Target, a CS domain-containing protein from Aphanomyces astaci: MARRSSAILDDAAAAYHPTDDDATAILSRAVDPSGQFGWTQTLEELYVYVPVRPRIVRKGVNVLATQSTDHHWFTVIVDTIPRVHAQLAAPVQCALLDWEIAAQKESSPFYTRAVLATSTGPSMEVCITLVKQAPARWGSLFS

Starting antibody Fv: VH: EVQLQQSGAELVRPGALVKLSCKASGFTLYRYVLHWVKQRPEQGLEWIGWILVYRDKTIYDPRFRGKASITADTSSNTAYLQLSSLTSEDAAVYYCATSKGYLSLIMSYWGQGTTLTVSA VL: DIQMTQSPSSLFASLGGKVTITCKASQDIGKSLAWFQHKPGKGPRLLIHYASTLQPGIPSRFSGSGSGRDYSFSISNLEPEDIATYYCLQYGDLSTFGGGTKLEIK

This is the structural model for those sequences.
Amino acid sequence: MARRSSAILDDAAAAYHPTDDDATAILSRAVDPSGQFGWTQTLEELYVYVPVRPRIVRKGVNVLATQSTDHHWFTVIVDTIPRVHAQLAAPVQCALLDWEIAAQKESSPFYTRAVLATSTGPSMEVCITLVKQAPARWGSLFS
Amino acid sequence: EVQLQQSGAELVRPGALVKLSCKASGFTLYRYVLHWVKQRPEQGLEWIGWILVYRDKTIYDPRFRGKASITADTSSNTAYLQLSSLTSEDAAVYYCATSKGYLSLIMSYWGQGTTLTVSA
Amino acid sequence: DIQMTQSPSSLFASLGGKVTITCKASQDIGKSLAWFQHKPGKGPRLLIHYASTLQPGIPSRFSGSGSGRDYSFSISNLEPEDIATYYCLQYGDLSTFGGGTKLEIK
């Protein structure tokens, strides 16, 4: 039987069992002090945002998450320059990594409504989705 | 109770097309990774691909590109495997499998399998 | 793509004994490795994921270990119900089953 949104978890001794609405809830958002990236998360997913120049093309972007026993490298290269290269705080399911180039939206930690009228073009970002190996809130993106 | 209920055995001719189904119950397929796996008689298991409906994403082993097409219908909570241009090499048992949790590649639950026979 | 080499292809063992099956990946898969039991007429059964994590309800006589490219699976205190074919699966990049190991008990 397919699960409906009306079910509520009430067993305090049992593991948390999210609904579809809980699975999409944004648990946190942050912009790195360097300004090189921002990120948000749900219980199951990480969304990473890397600002890029307006005319960026897909060939100019490389996004990698390394499936390795000892290291959980996450790398974003834009126009041959490493914008992000660090160890993820915990393992992810690398086969489910996805990304796109998109205009900045309200979902981005970089979004600000106040500057849209004066912009000379849309703010563009590499928007990356990572899937956590174990659902949990991460205190930081990187270790 | 999580269950995957697969369609019944199929007997088809070479060159034909067949569509196998896998109905999920006890969970909504939308956010779960659903896999298809082939098992030939006296052969090993071969992974065909998976679908993740909420992303409208399907991924295939290169050996099955052009042979297999994986789709799903959220209104019936059913995934499908379509096989085209059938040959004797496609005669096999086909399984669907899914995870216990959202967005997991782990094949925790398996359907009972569907036997496909290809004969002239 | 990642290739998986599973050894041995078949085993004969005694009740109460121990067997070990290995899988070697063509590259580091970061413990993204599962072990399955497959019996005729039934769907495969997940035993272990993430190289060593035992699924709920699976007896502790089943175990897995390994890292990098090299992984092992063991069954101790063999019972008649353990007669099956066993497969490893890497799920770090696409997914690839090993060739399988048919276990028979004398």

Binder residues carry H: or L: for the heavy or light chain, and target residues have no prefix. Numbering runs sequentially along each chain. All structures and binding outcomes are computed predictions, untested by experiment.

The site mixes acidic, polar and hydrophobic surfaces. On the target's strands, Glu45 forms salt bridges with H:Arg31 and H:Arg55, and Asp98 pairs with H:Lys57. Helical Leu96 lies against H:Trp50 and H:Leu105, while the CDR-H3 backbone hydrogen-bonds to Gln93. The light chain meets Gln67, Ser68, Thr69 and Gln133. Each trial edits the best design so far, called the parent.

## Trial 1: L:S32L

L:Ser32 in CDR-L1 hydrogen-bonds to Gln67. The L:S32L variant is predicted to be a weaker binder than the parent. It has no reliable pose, possibly because leucine cannot replace the hydroxyl's bond.

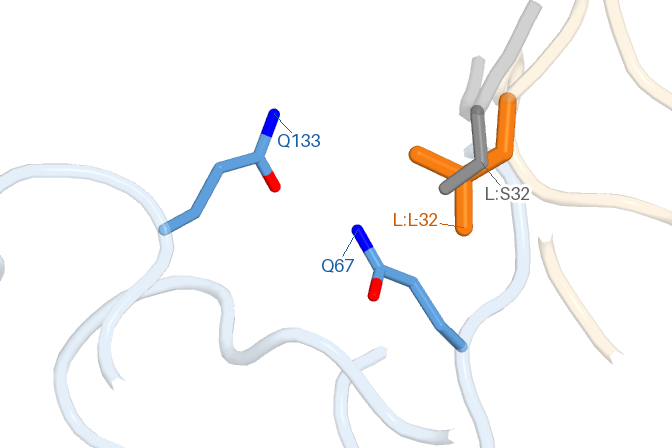
L:S32L near Gln67 and Gln133, with the old side chain gray, the new one orange and target residues blue. The close-ups each come from a single predicted structure, whose polar contacts are dashed; the text goes by what most predictions agree on, which may be fewer bonds.

## Trial 2: H:F27H

H:Phe27 in CDR-H1 makes no consistent target contact. Following H:F27H, the complex shows impaired predicted binding. Its arrangement is uncertain, and contacts offer no explanation, though phenylalanine may support the loop from within.

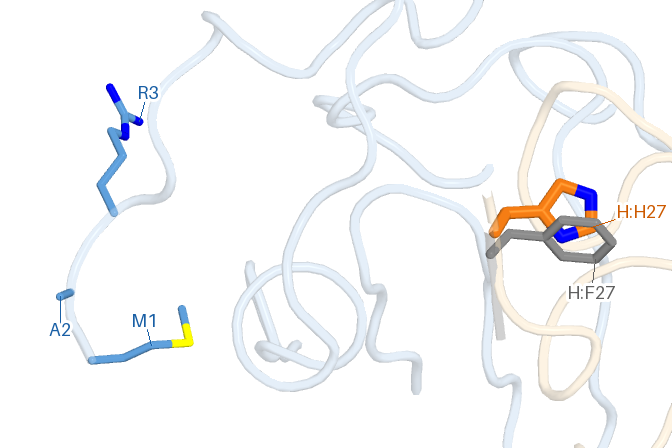
H:F27H with target Met1, Ala2 and Arg3.

## Trial 3: H:R31D+H:L103T

H:Arg31 in CDR-H1 pairs with Glu45. H:Leu103 in CDR-H3 rests against that glutamate and bonds to Gln93 through its backbone. The computed verdict on the pair is reduced binding, with no dependable pose. Aspartate may repel Glu45 and threonine may offer too little packing surface, but their effects cannot be separated.

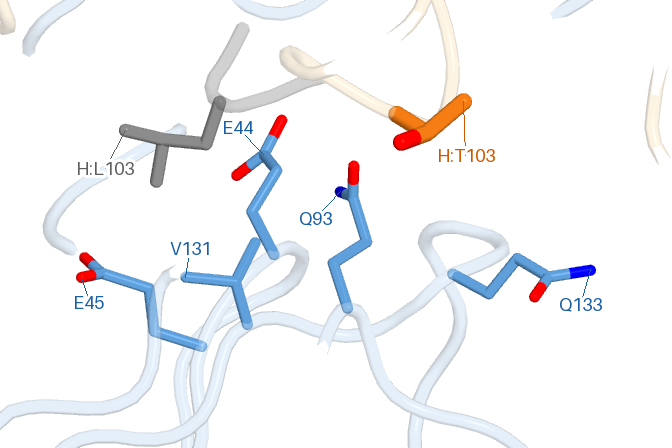
H:L103T laid onto the parent's pose, near Glu44, Glu45 and Gln93.

## Trial 4: H:T28Q+L:G30V

H:Thr28 in CDR-H1 has no regular partner, while L:Gly30 in CDR-L1 grazes Gln67, Ser68 and Thr69. Against the target, this variant is predicted to perform worse than the parent. Its placement is unresolved. Valine could crowd the surface or strain the loop, although either edit may be responsible.

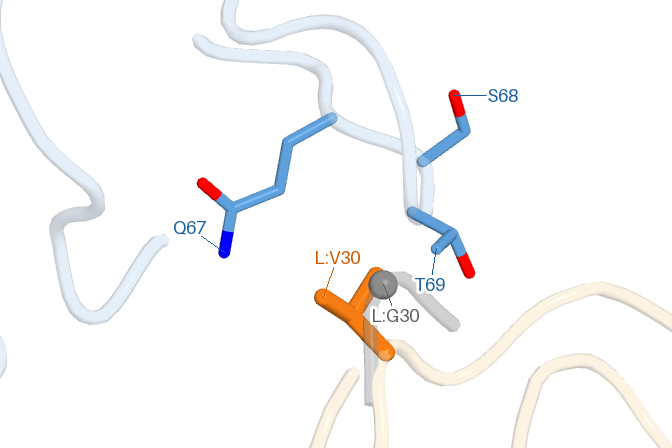
L:G30V beside Gln67, Ser68 and Thr69.

## Trial 5: H:S104E

H:Ser104 in CDR-H3 lightly touches Gln93. The H:S104E form is expected to grip the target less tightly. No clear pose emerges; a longer, negative side chain may be unwelcome at this acidic site. The starting design remains the parent.

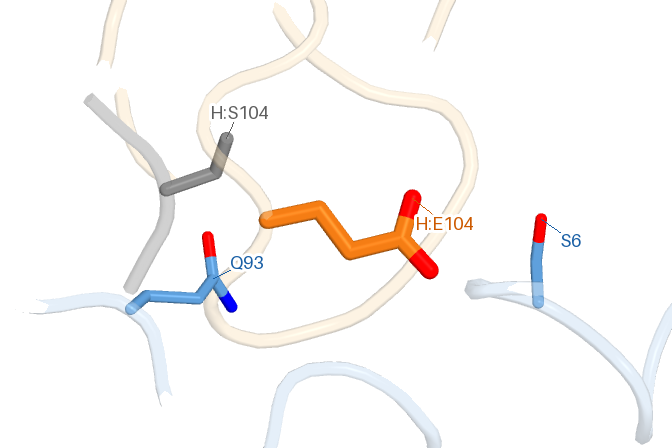
H:S104E with Ser6 and Gln93.

## Trial 6: L:D93S

L:Asp93 in CDR-L3 has no lasting target contact. The L:D93S variant is a stronger predicted binder and becomes the parent. The pose shifts, and serine brushes Ala95. So faint a contact hardly explains the gain, which may instead come from removing negative charge.

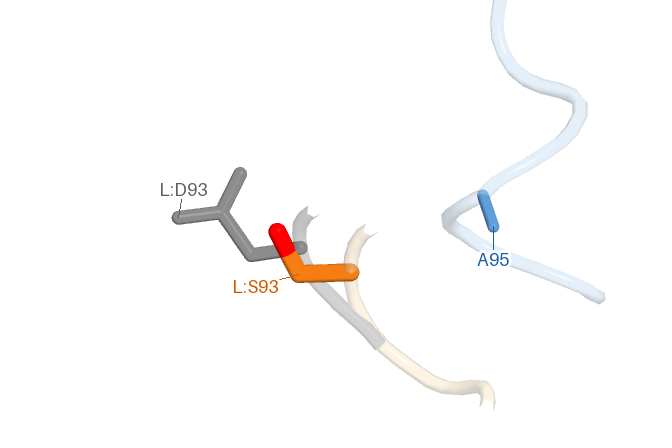
L:D93S beside Ala95.

## Trial 7: H:Y30K

H:Tyr30 in CDR-H1 just reaches Asp20. Following H:Y30K, the complex shows greatly impaired predicted binding and cannot be placed with confidence. A nearby acid does not guarantee lysine a salt bridge, and the aromatic ring may help shape the loop.

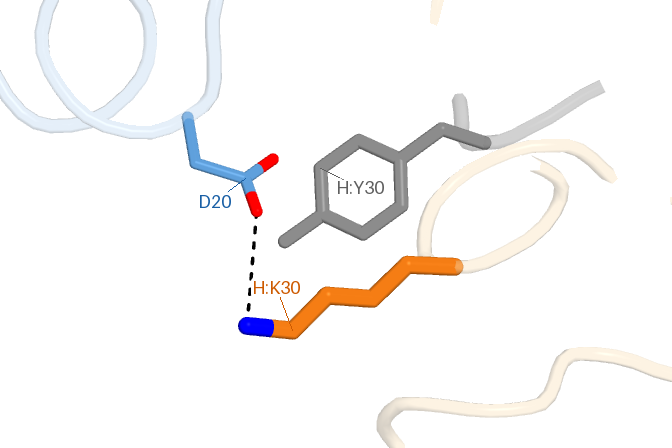
H:Y30K beside Asp20.

## Trial 8: H:V33L

H:Val33 in CDR-H1 makes marginal contact with Leu96. The computed verdict on H:V33L is reduced binding. Leucine does settle against Leu96, but the pose shifts, suggesting that accommodating it costs more than the contact returns in this parent.

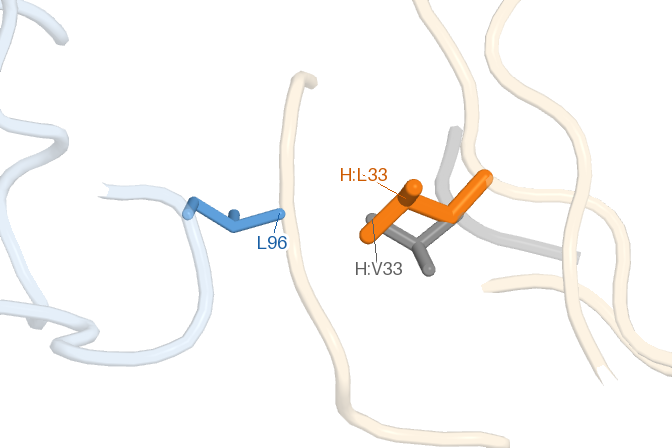
H:V33L beside Leu96.

## Trial 9: L:G92F

L:Gly92 in CDR-L3 skims Cys94 and Ala95. Against the target, the L:G92F variant is predicted to perform worse than the parent. No trustworthy pose results, perhaps because the bulky ring lacks room.

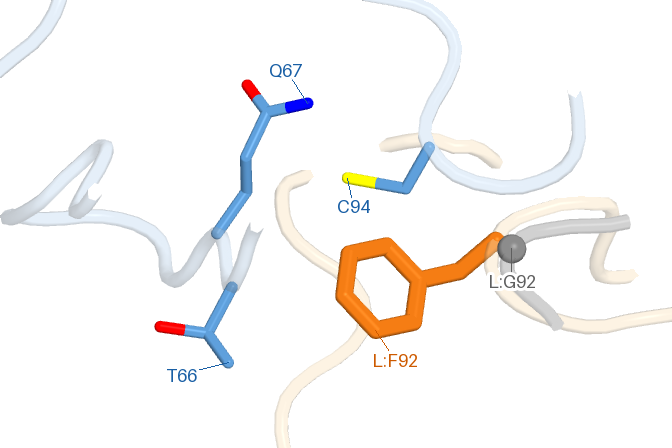
L:G92F with Thr66, Gln67 and Cys94.

## Trial 10: H:G101R+H:Y102P

In CDR-H3, H:Gly101 has no stable contact, and H:Tyr102 now lies against Glu44. The doubly edited form is predicted to grip the target more tightly and becomes the parent. In a shifted pose, both new residues pack against Tyr16 and arginine also reaches Pro135, while H:Leu103 leaves Val131. Arginine adds reach and positive charge, and proline may stiffen the loop, but neither can be credited alone.

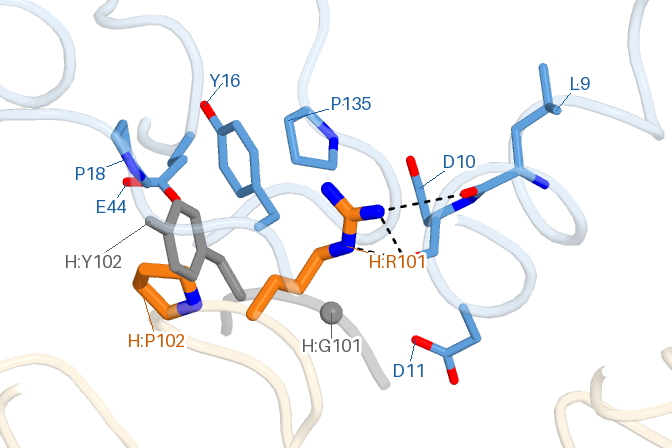
H:G101R+H:Y102P with Asp10, Tyr16, Glu44 and Pro135.

## Trial 11: H:K100R+H:L105S

In the same loop, H:Lys100 grazes Asp11 and Ala13, while H:Leu105 covers Leu96 and bonds to Gln93 through its backbone. This variant is a weaker predicted binder than the parent. Serine keeps the backbone bond and adds its own to Gln93, but loses Leu96. H:Arg100 finds no steady partner, and H:Arg101 leaves Pro135. Lost packing plausibly outweighs the new bond, though neither edit is isolated.

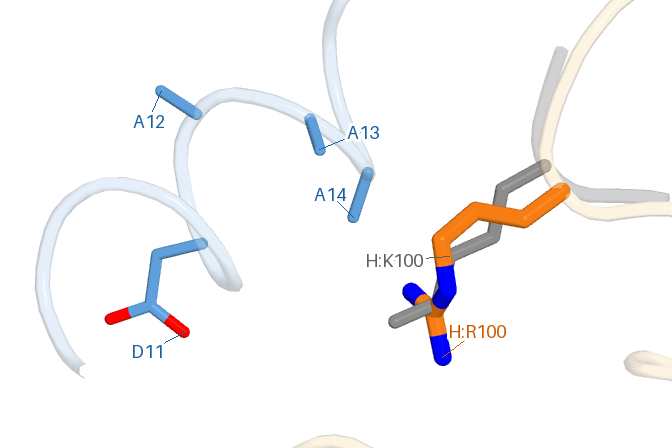
H:K100R near Asp11, Ala12, Ala13 and Ala14.

## Trial 12: L:G92N

L:Gly92 still only brushes Cys94 and Ala95. Following L:G92N, the complex shows improved predicted binding, and the edit is carried forward. The asparagine's backbone hydrogen-bonds to the backbone of Ala95. Glycine has the same backbone groups, so asparagine probably helps indirectly, favoring a suitable loop shape without phenylalanine's bulk.

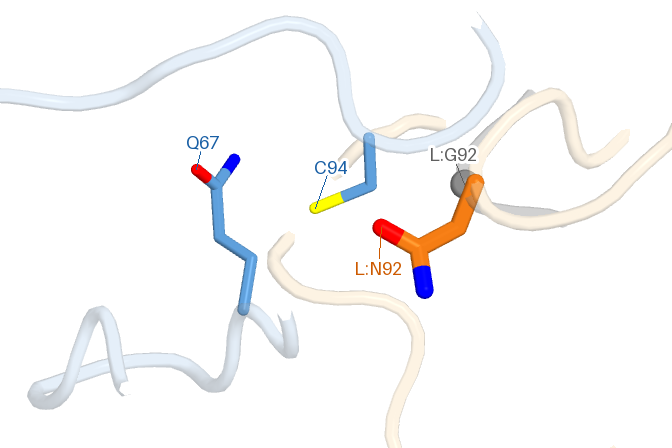
L:G92N with Gln67 and Cys94.

## Trial 13: H:L34I+H:I106D

H:Leu34 in CDR-H1 has no sustained target contact, whereas H:Ile106 in CDR-H3 lies against Asp11. The computed verdict on the pair is reduced binding. Neither new residue holds a contact, and packing is also lost between H:Lys100 and Asp11 and between H:Arg101 and Asp10. Repulsion between the new aspartate and this acidic loop is a likely cause.

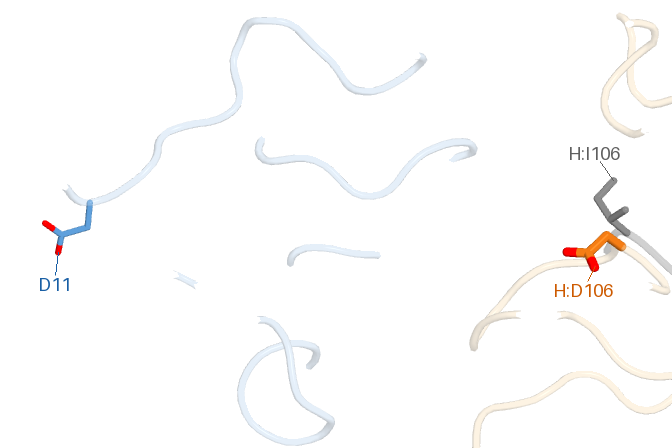
H:I106D beside Asp11.

## Trial 14: L:I29V

L:Ile29 in CDR-L1 lightly touches Gln67. Against the target, the L:I29V variant is predicted to perform about on par with the parent, which is retained. Valine makes the same glancing contact, so the missing carbon appears to matter little.

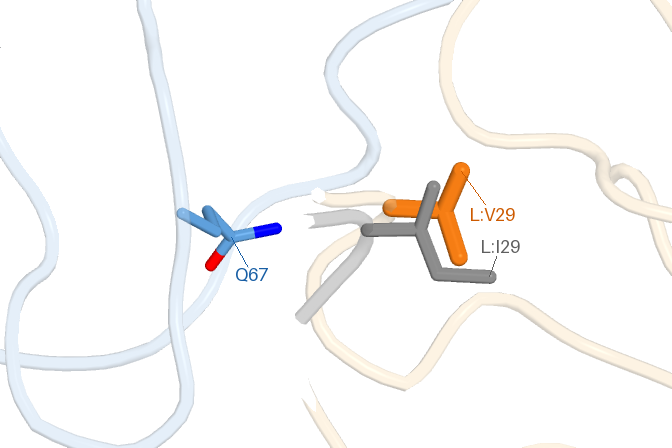
L:I29V beside Gln67.

## Trial 15: H:V33L+L:D28N

H:Val33 skims Leu96, and L:Asp28 in CDR-L1 rests against Ser68. This form is expected to grip the target about as tightly, and the parent stays. Leucine packs against Leu96, and asparagine keeps Ser68. H:Tyr32 gains packing and a hydrogen bond with His17, and H:Leu103 regains Val131, but framework residues L:Ser67 and L:Gly68 lose Thr69. These changes may cancel. Because the parent differs from that of trial 8, L:D28N cannot be assumed to offset H:V33L.

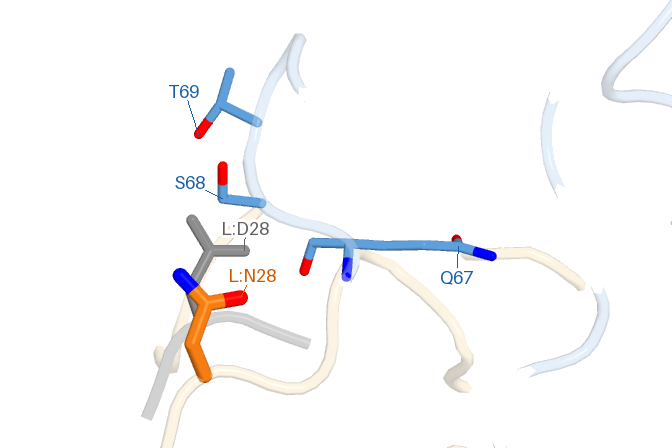
L:D28N with Gln67, Ser68 and Thr69.

## Trial 16: H:R55N

H:Arg55 in CDR-H2 forms a salt bridge with Glu45, hydrogen-bonds to the Leu96 backbone and lies against Thr129. The H:R55N variant is predicted to be a far weaker binder than the parent. Asparagine merely grazes Asp98, and H:Tyr54 loses its packing against Glu45, although H:Lys57 gains a bond to the Leu97 backbone. A short, neutral amide apparently cannot replace arginine's charge and reach.

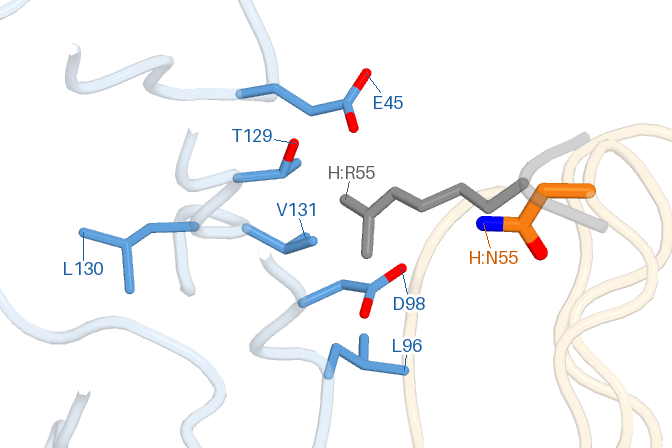
H:R55N with Glu45, Leu96, Asp98 and Thr129.

## Trial 17: H:L34I

H:Leu34, which lacks a steady target partner, now changes alone. Following H:L34I, the complex shows essentially unchanged predicted binding, and the parent is kept. Isoleucine likewise holds no contact. This points to H:I106D as the cause of the loss in trial 13.

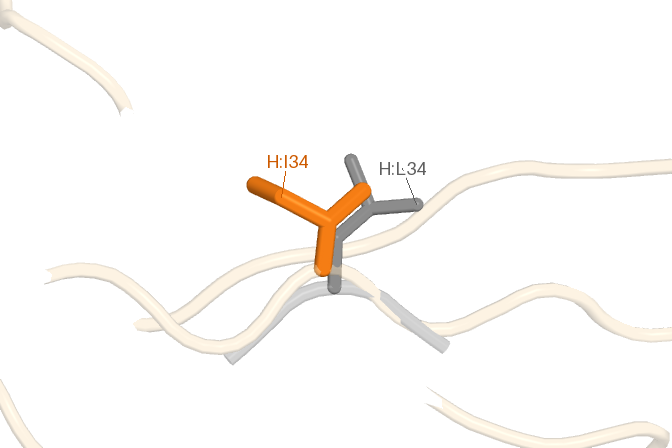
H:L34I, with no target residue close enough to draw.

## The resulting design

The best design carries L:D93S+H:G101R+H:Y102P+L:G92N. It is predicted to bind far better than the start, with moderate confidence in the modelled interface.

Final sequence: VH: EVQLQQSGAELVRPGALVKLSCKASGFTLYRYVLHWVKQRPEQGLEWIGWILVYRDKTIYDPRFRGKASITADTSSNTAYLQLSSLTSEDAAVYYCATSKRPLSLIMSYWGQGTTLTVSA VL: DIQMTQSPSSLFASLGGKVTITCKASQDIGKSLAWFQHKPGKGPRLLIHYASTLQPGIPSRFSGSGSGRDYSFSISNLEPEDIATYYCLQYNSLSTFGGGTKLEIK

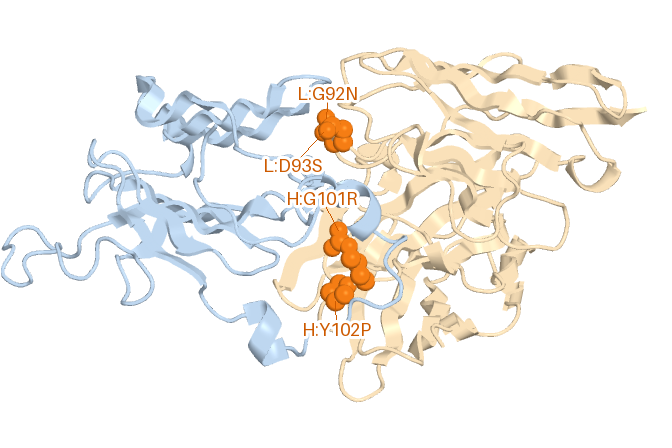
The whole final complex, with the target pale blue, the binder pale orange and side chains that differ from the start as orange spheres.

The predictions favor long, positive side chains placed to meet the target's acids. H:Arg55 at Glu45 has the clearest support, and the final model also pairs H:Arg31 with Glu44, H:Lys57 with Asp98 and H:Arg101 with Asp10. The benefit of H:Arg101 is seen only together with H:Pro102.

Around these charges, the favored interface keeps hydrophobic packing: H:Trp50 and H:Leu105 on Leu96, H:Leu103 on Glu44 and Glu45, and H:Ile106 on Asp11. The small hydroxyl side chains of H:Ser104 and H:Ser108 bond to Asp11, while backbone bonds hold Gln93, Ala95 and Thr69. Near Ala95, the predictions prefer the modest, neutral, polar L:Asn92 and L:Ser93.

They disfavor new acids in CDR-H3, a bulky ring in place of L:Asn92, leucine in place of L:Ser32, and a short, neutral replacement for H:Arg55. They also favor keeping H:Phe27 and H:Tyr30, even though these aromatic residues have little direct contact with the target.